# Shaping a minibinder against fibroblast growth factor 2

The target, fibroblast growth factor 2: MAASGITSLPALPEDGGAAFPPGHFKDPKRLYCKNGGFFLRIHPDGRVDGVREKSDPHVKLQLQAEERGVVSIKGVCANRYLAMKEDGRLLASKCVTEECFFFERLESNNYNTYRSRKYSSWYVALKRTGQYKLGSKTGPGQKAILFLPMSAKS

The starting binder, 88 residues long: GEEEEEEEKKNAQLIFNLIADAEDYLEVAIKIKDEEFKELIKDFKEIIRKVKKVSKKNSKELRKLKKLFEKKAAEFDRKEKKHELKKQ

Structure prediction before any mutation:
């Protein structure tokens, strides 16, 4: 994206550069859920839900590429990583575990889905109530699993 | 054959999604606690009941229920927006 080049004067390769050096930051994001218009929120105590106010401090997230097509999702303020548990609960953990990795896929409608790598039939999702949706209730084609990453730079 | 099996898999997924989506709308409609949503609560309950009984082989009925749900969901969305404006 051309917008990310503001901090570097030499032209960077658009997408073919070497791996970024250790410590290279990524712009924080908000994840906007199509189902009800909630931003994914990670609380300091590890609870996960959604809120419509983009100004809420806990909707600021750091998506970190762990490998091609796989990300971890960290609450910037909470300093906790989103995790999907074996029973389908969403919570945020202080430590990175195998439960913290998600396949990030761009769908045909320009929204992303975040599918648990460890529990690979289940998706990160929000209900229209603003509560997270239990992973065992999720599936492809649902509005609840669709997230639009939006810049949270300010 | 293979074509029928693929259609049944598609319908099974649609049944699952339709129940999940309708339950989502029903939960929100009940939480609002507003008389204007009373009929929609009834509508979503009925849709859930019917979808739970439909065969994955009955594509015609499933399509009919999908269209009915989409109509009621759109009605809900309009009422929800109007309700939010009144609260301000």
């Amino acid at each position: 994206m051309a917008a990310s080049g503001i901090t570097s004067l030499p032209a960077l390769p658009e997408d073919g550069g070497a791996a970024f050096p250790p410590g290279h930051f990524k712009d924080p994001k908000r994840l906007y859920c199509k189902n009800g218009g909630f931003f994914l929120r990670i609380h300091p105590d590890g609870r996960v839900d959604g809120v419509r106010e983009k100004s809420d401090p806990h909707v600021k997230l750091q998506l970190q590429a762990e490998e091609r097509g796989v990300v971890s999702i960290k609450g910037v303020c909470a300093n906790r990583y989103l995790a999907m548990k074996e029973d389908g609960r969403l919570l945020a953990s202080k430590c990175v575990t195998e439960e913290c990795f998600f396949f990030e896929r761009l769908e045909s409608n320009n929204y992303n889905t975040y599918r648990s790598r460890k529990y690979s039939s289940w998706y990160v999702a929000l209900k229209r109530t603003g509560q997270y949706k239990l992973g065992s209730k999720t599936g492809p084609g649902q509005k609840a699993i669709l997230f639009l990453p939006m810049s949270a730079k300010s | 054959g293979e074509e029928e099996e693929e259609e049944e898999k598609k319908n099974a997924q649609l049944i699952f999604n339709l129940i999940a989506d309708a339950e989502d709308y029903l939960e929100v409609a009940i939480k609002i606690k507003d008389e204007e949503f009373k009929e929609l609560i009834k509508d979503f309950k009925e849709i859930i009941r019917k979808v739970k009984k439909v065969s994955k082989k009955n594509s015609k009925e499933l399509r009919k229920l999908k269209k009915l749900f989409e109509k009621k969901a759109a009605e809900f969305d309009r009422k929800e927006k109007k309700h939010e404006l009144k609260k301000q």

The site on the target is mostly loops and rich in positive charge. It includes Asn35, Arg52 and much of the stretch from Lys127 to Lys143. The binder meets it with helices 1 and 3.

All structures and effects here are computed, not measured, with each effect resting on a model's assessment of the interface. Each trial alters the parent, meaning the best design so far.

## Trial 1: Position 27

With arginine in place of Glu27, is the binder predicted to be at least as good as the parent? No, it falls far short. Glu27, on helix 1, forms a salt bridge with the target's Lys127 and rests against Thr129. The variant cannot be placed reliably on the target, plausibly because attraction to the lysine becomes repulsion.

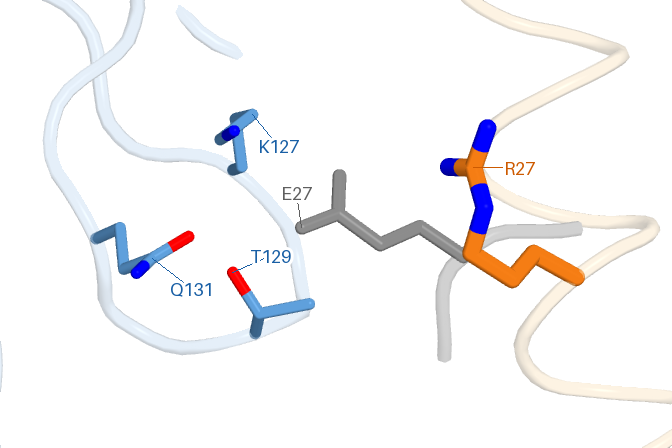
Arginine in place of Glu27 near the target's Lys127 and Thr129, with the old side chain gray, the new one orange and target residues blue. The close-ups each come from a single predicted structure, whose polar contacts are dashed; the discussion ignores those that don't recur across predictions.

## Trial 2: Position 16

Does predicted binding drop with histidine in place of Phe16? Yes, it drops. The phenylalanine, on helix 1, lies against the target's Lys137 and Thr138, while the smaller, more polar histidine only grazes Gln142. The binder's Asn17 also loses its hydrogen bond to Gln142, and new ones from Tyr25 to the target's Arg128 and Lys143 apparently do not compensate.

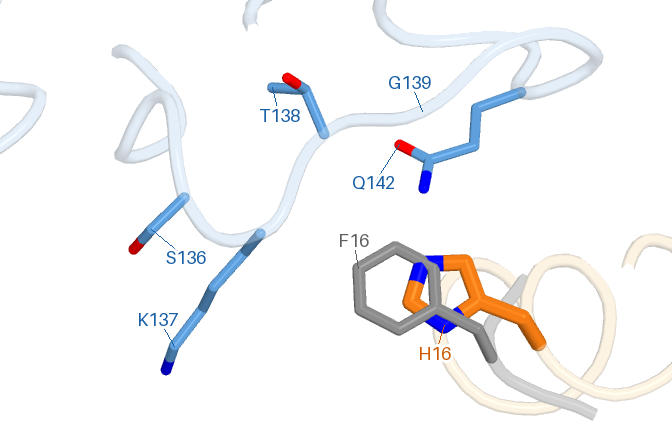
Histidine in place of Phe16, near the target's Lys137, Thr138 and Gln142.

## Trial 3: Position 16

Does lysine in place of Phe16 do anything to predicted binding? Yes, it weakens it. The ring's contact with the target's Lys137 disappears, and the lysine just brushes Thr138. As with histidine, the likely cost is the loss of a broad nonpolar face. The parent keeps Phe16.

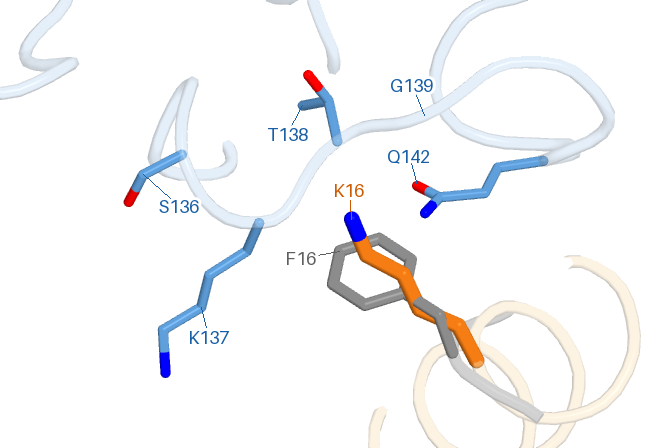
Lysine in place of Phe16, near the target's Lys137 and Thr138.

## Trial 4: Position 25

Does the model favor or disfavor complex formation with serine in place of Tyr25? It disfavors it. The tyrosine, on helix 1, leans on the target's Arg128, which serine hardly reaches. The binder's Phe76 picks up contact with that arginine, but seems unable to replace the missing ring.

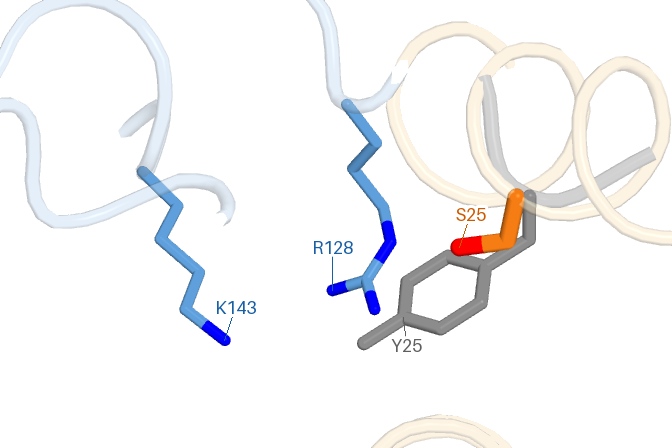
Serine in place of Tyr25, with the target's Arg128 and Lys143.

## Trial 5: Position 24

Is the target expected to be bound less tightly with leucine in place of Asp24? Yes, far less tightly. From helix 1, the aspartate hydrogen-bonds to the target's Asn35 and the backbone of Arg128, and nestles against Lys127 and Arg128. Leucine's side chain cannot make such bonds, which may be why no dependable arrangement of the complex emerges.

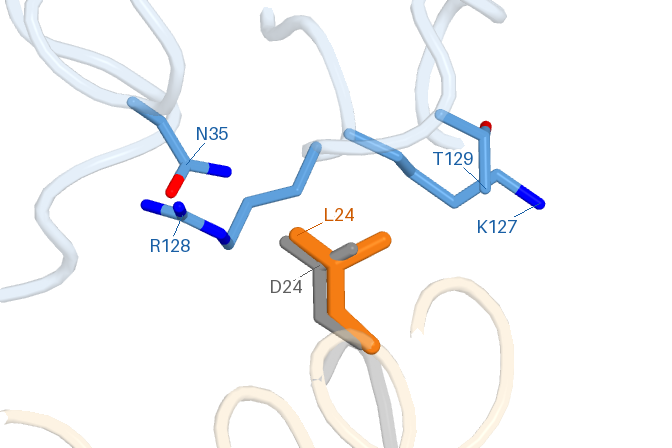
Leucine in place of Asp24, laid onto the parent's pose near the target's Asn35, Lys127 and Arg128.

## Trial 6: Position 20

Does valine in place of Ala20 push predicted affinity up or down? Up. The alanine, on helix 1, only skims the target's Lys133, Lys137 and Gln142. Valine settles against Lys133, probably using its extra methyl groups to meet the lysine's hydrocarbon stem. The binder's Phe16 loses contact with the target's Thr138, and Val28 loosens from Arg128, yet Val20 is carried forward.

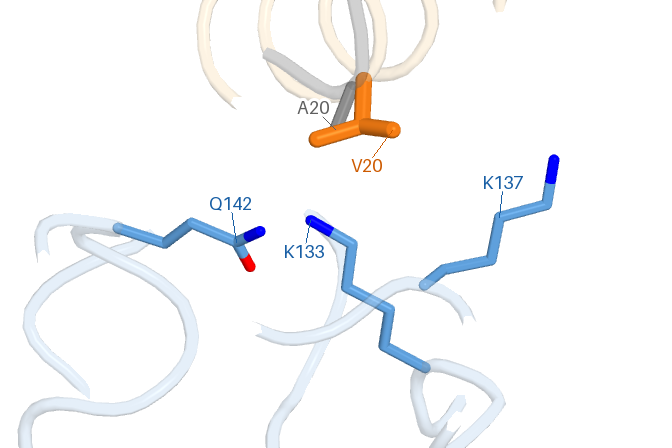
Valine in place of Ala20, among the target's Lys133, Lys137 and Gln142.

## Trial 7: Position 28

With alanine in place of Val28, does the binder at least match the new parent in predicted binding? Yes, and it surpasses it. In the parent, this helix 1 valine has only glancing contact with the target's Arg128 and Thr129. Alanine sits against Arg128, and the binder's Glu84 gains a salt bridge to the target's Arg52. The smaller side chain may allow a closer approach. Ala28 joins the parent.

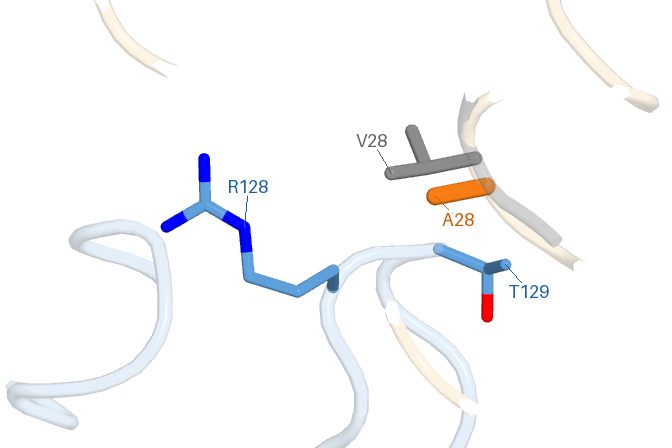
Alanine in place of Val28, beside the target's Arg128 and Thr129.

## Trial 8: Position 27

Does computed binding fall with glutamine in place of Glu27? Yes, steeply. The salt bridge to the target's Lys127 vanishes and contact with Thr129 fades, although the binder's Lys31 gains a hydrogen bond to the Thr129 backbone. Glutamine has nearly the shape of glutamate, so the negative charge appears to be what matters.

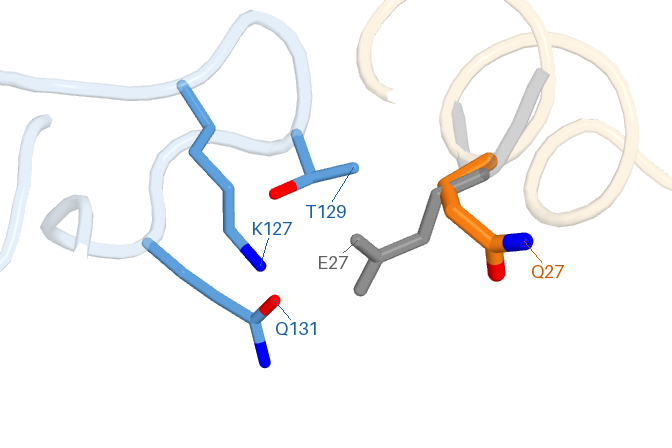
Glutamine in place of Glu27, near the target's Lys127 and Thr129.

## Trial 9: Position 77

Does asparagine in place of Asp77 change predicted binding at all? Not really, it is about neutral. On helix 3, a salt bridge to the target's Arg128 becomes a hydrogen bond, while the binder's Tyr25 loses a hydrogen bond to the target's Lys143. This charge seems dispensable, perhaps because the binder's Glu80 also pairs with Arg128. The parent keeps Asp77.

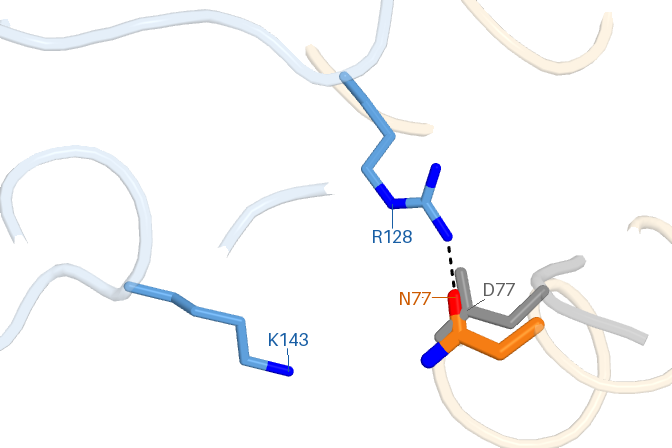
Asparagine in place of Asp77, with the target's Arg128 and Lys143.

## Trial 10: Positions 17, 27 and 76

Is the modelled complex favored or disfavored by leucine in place of Asn17, isoleucine in place of Glu27 and methionine in place of Phe76? Strongly disfavored. In the parent, Asn17 on helix 1 hydrogen-bonds to the target's Gln142 and the backbone of Pro140, Glu27 pairs with Lys127, and Phe76 on helix 3 touches Arg128. The variant has no trustworthy placement. Losing the charge at 27 could suffice, but the three effects cannot be separated.

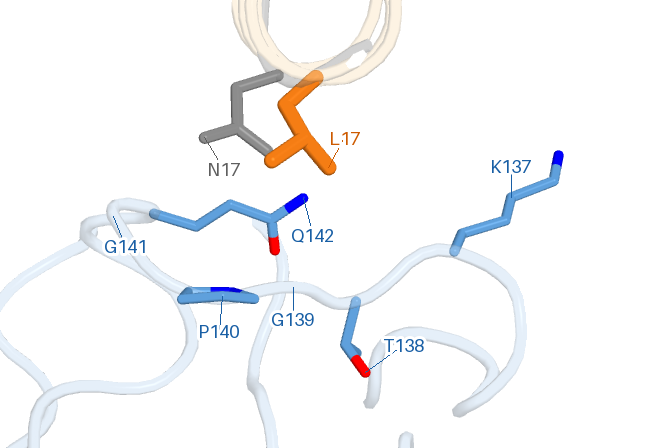
Leucine in place of Asn17, beside the target's stretch from Lys137 to Gln142.

## Trial 11: Positions 25, 80 and 84

Does the predicted hold on the target loosen with arginine in place of each of Tyr25, Glu80 and Glu84? Yes, greatly. In the parent, Tyr25 contacts the target's Arg128 and Lys143. On helix 3, Glu80 forms salt bridges with the target's Arg52 and Arg128, and Glu84 with Arg52. The model cannot settle on a position for the variant. Repulsion from this positive patch is a likely cause, though no single substitution can be blamed.

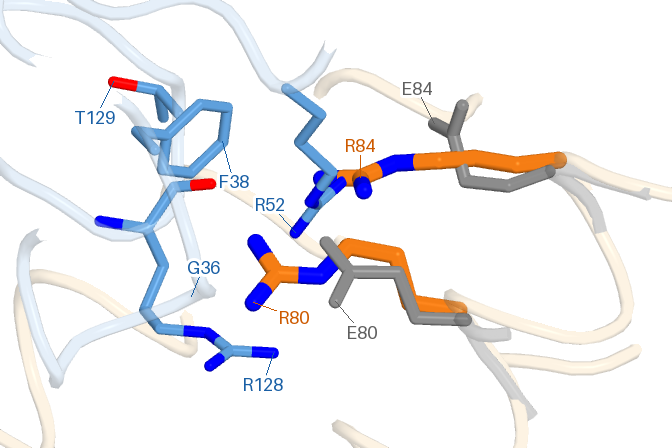
Arginines in place of Glu80 and Glu84, laid onto the parent's pose near the target's Arg52 and Arg128.

## Trial 12: Position 17

Which way does histidine in place of Asn17 move computed affinity? Sharply down. Asparagine's hydrogen bonds to the target's Pro140 backbone and Gln142 give way to a faint touch on Pro140. The binder's Gln13 also leaves Pro140, and Asp21 loses a salt bridge to the target's Lys133, while Lys31 gains a hydrogen bond to the Thr129 backbone. The ring probably cannot reproduce the compact amide's bonding geometry.

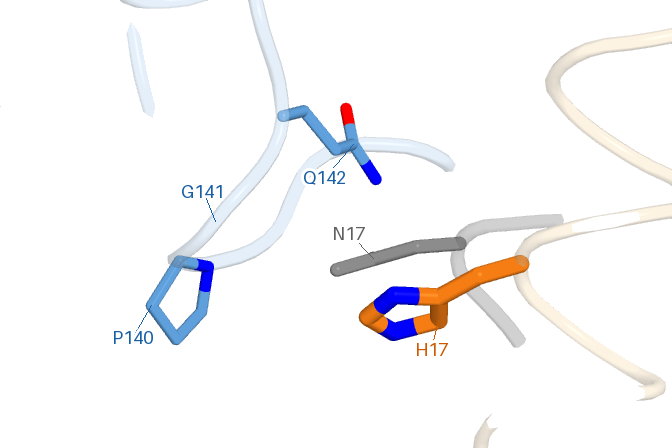
Histidine in place of Asn17, by the target's Pro140, Gly141 and Gln142.

## Trial 13: Position 16

With tyrosine in place of Phe16, is the binder expected to equal or beat the parent? No, it falls short. Phenylalanine rests on the target's Lys137, whereas tyrosine only skirts Ser136, Lys137 and Gln142. The binder's Gln13 and Val20 also lose contact with the target's Pro140 and Lys133, respectively. All three replacements for Phe16 are more polar, suggesting that this spot prefers a purely nonpolar ring.

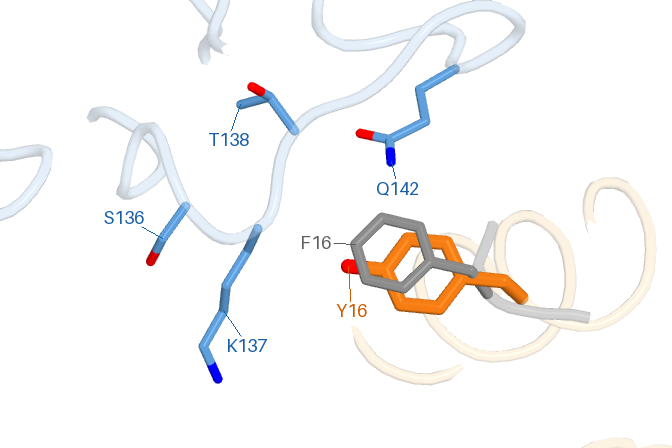
Tyrosine in place of Phe16, near the target's Ser136, Lys137 and Gln142.

## Trial 14: Position 25

Does modelled binding decline with histidine in place of Tyr25? No, it holds roughly steady. Histidine gives up the hydrogen bond to the target's Lys143 but still lies against Arg128. Set beside the serine result, this suggests that a ring against the arginine matters more than that bond. Tyr25 stays in the parent.

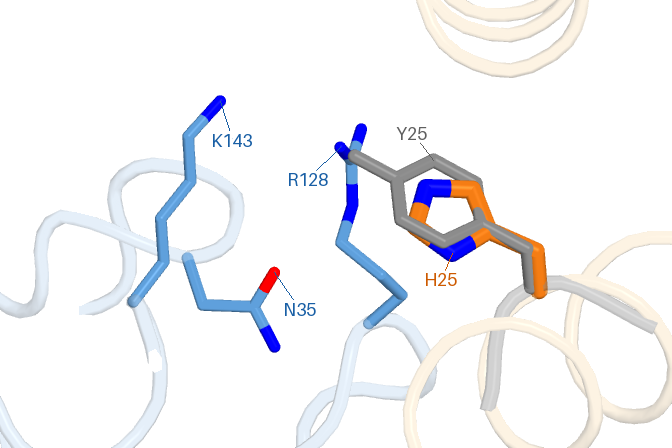
Histidine in place of Tyr25, with the target's Arg128 and Lys143.

## Trial 15: Positions 21, 45 and 84

Do glutamate in place of Asp21, arginine in place of Lys45 and leucine in place of Glu84 together affect predicted binding? Yes, they strengthen it. On helix 1, Asp21 has a salt bridge to the target's Lys133; the longer glutamate instead lies against Gln142 and hydrogen-bonds to the Lys143 backbone. Position 45, on helix 2, has no lasting target contact before or after.

Leu84 trades a salt bridge with the target's Arg52 for nonpolar contact with it, and the binder's Tyr25 gains a hydrogen bond to the target's Arg128. All three substitutions are carried forward, with no way to divide the credit.

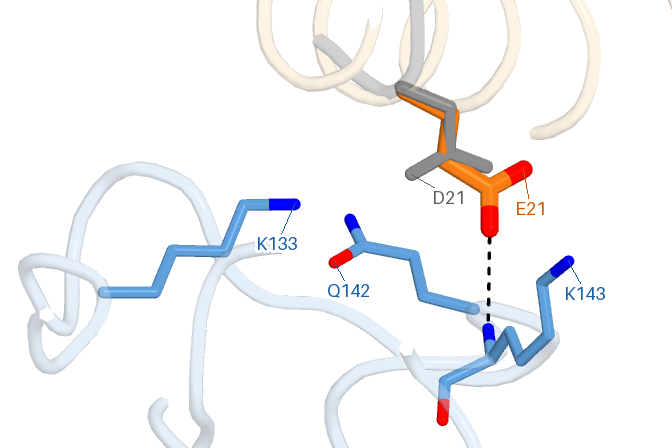
Glutamate in place of Asp21, with the target's Lys133, Gln142 and Lys143.

## Trial 16: Position 24

Is complex formation predicted to be favored or disfavored by glutamate in place of Asp24? Neither, it is about unchanged. Glutamate keeps the hydrogen bonds to the target's Asn35 and Arg128 backbone, gives up close packing with Arg128 and adds a salt bridge to Lys133. Losses elsewhere may offset that gain: the binder's Glu23, Lys31 and Leu84 part from the target's Lys137, Thr129 and Arg52, respectively. The parent retains Asp24.

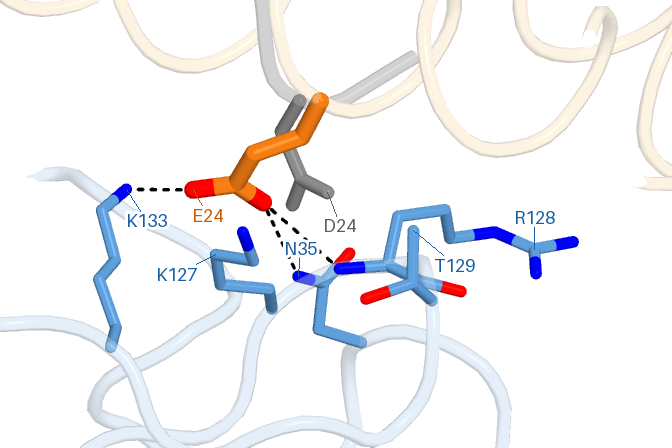
Glutamate in place of Asp24, among the target's Asn35, Lys127, Arg128 and Lys133.

## Trial 17: Position 17

In the current parent, is the target predicted to be bound less tightly with histidine in place of Asn17? Yes, much less tightly. The hydrogen bonds to the target's Pro140 and Gln142 again disappear, leaving slight contact with Gly141 and Gln142. The binder's Gln13 slips off Pro140, and Glu21 swaps its bond to the target's Lys143 backbone for a salt bridge with Lys133. Histidine thus seems a poor fit in both backgrounds.

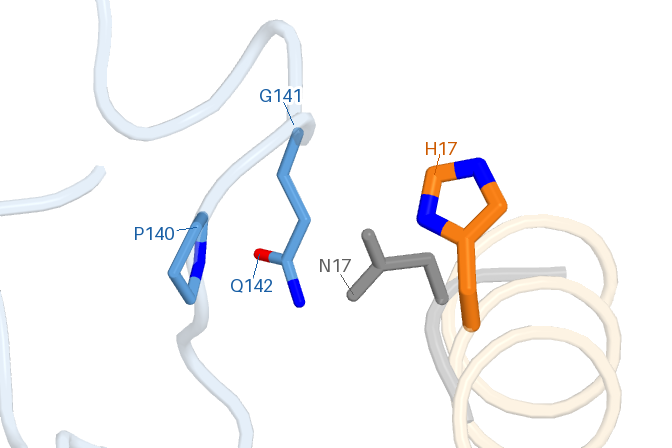
Histidine in place of Asn17, alongside the target's Pro140, Gly141 and Gln142.

## What this target wants

The best design comes from trial 15 and carries Val20, Glu21, Ala28, Arg45 and Leu84. Its interface is modelled with confidence, and its predicted binding is far better than that of the starting design.

Its sequence: GEEEEEEEKKNAQLIFNLIVEAEDYLEAAIKIKDEEFKELIKDFREIIRKVKKVSKKNSKELRKLKKLFEKKAAEFDRKEKKHLLKKQ

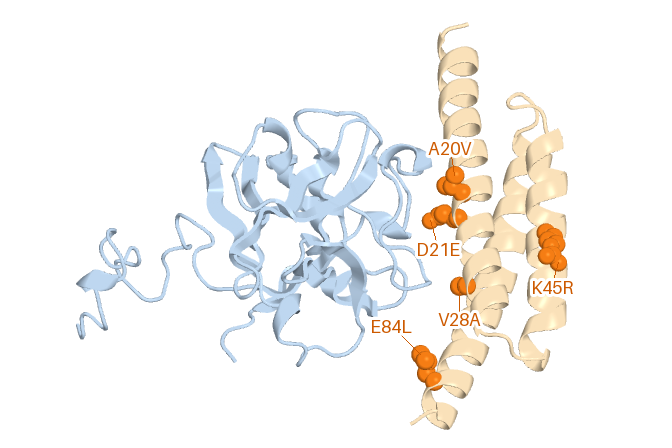
The final complex, with the target pale blue, the binder pale orange and side chains that differ from the start as orange spheres.

The predictions favor a polar framework on binder helix 1: asparagine at 17 for the target's Pro140 and Gln142, either acidic residue at 24 for Asn35 and the Arg128 backbone, and glutamate at 27 for Lys127. Around these, they favor close packing against the target's long basic side chains: phenylalanine at 16 on Lys137, valine at 20 on Lys133, and a ring at 25 and a small alanine at 28 on Arg128.

On binder helix 3, Phe76, Asp77 and Glu80 also meet the target's Arg128, and position 77 tolerates a neutral amide. Glu21, Arg45 and Leu84 are supported only as a group.

The predictions argue against removing the negative charge at 24 or 27, putting histidine at 17, making 16 more polar, shrinking 25 to serine, or crowding arginines against this already positive surface.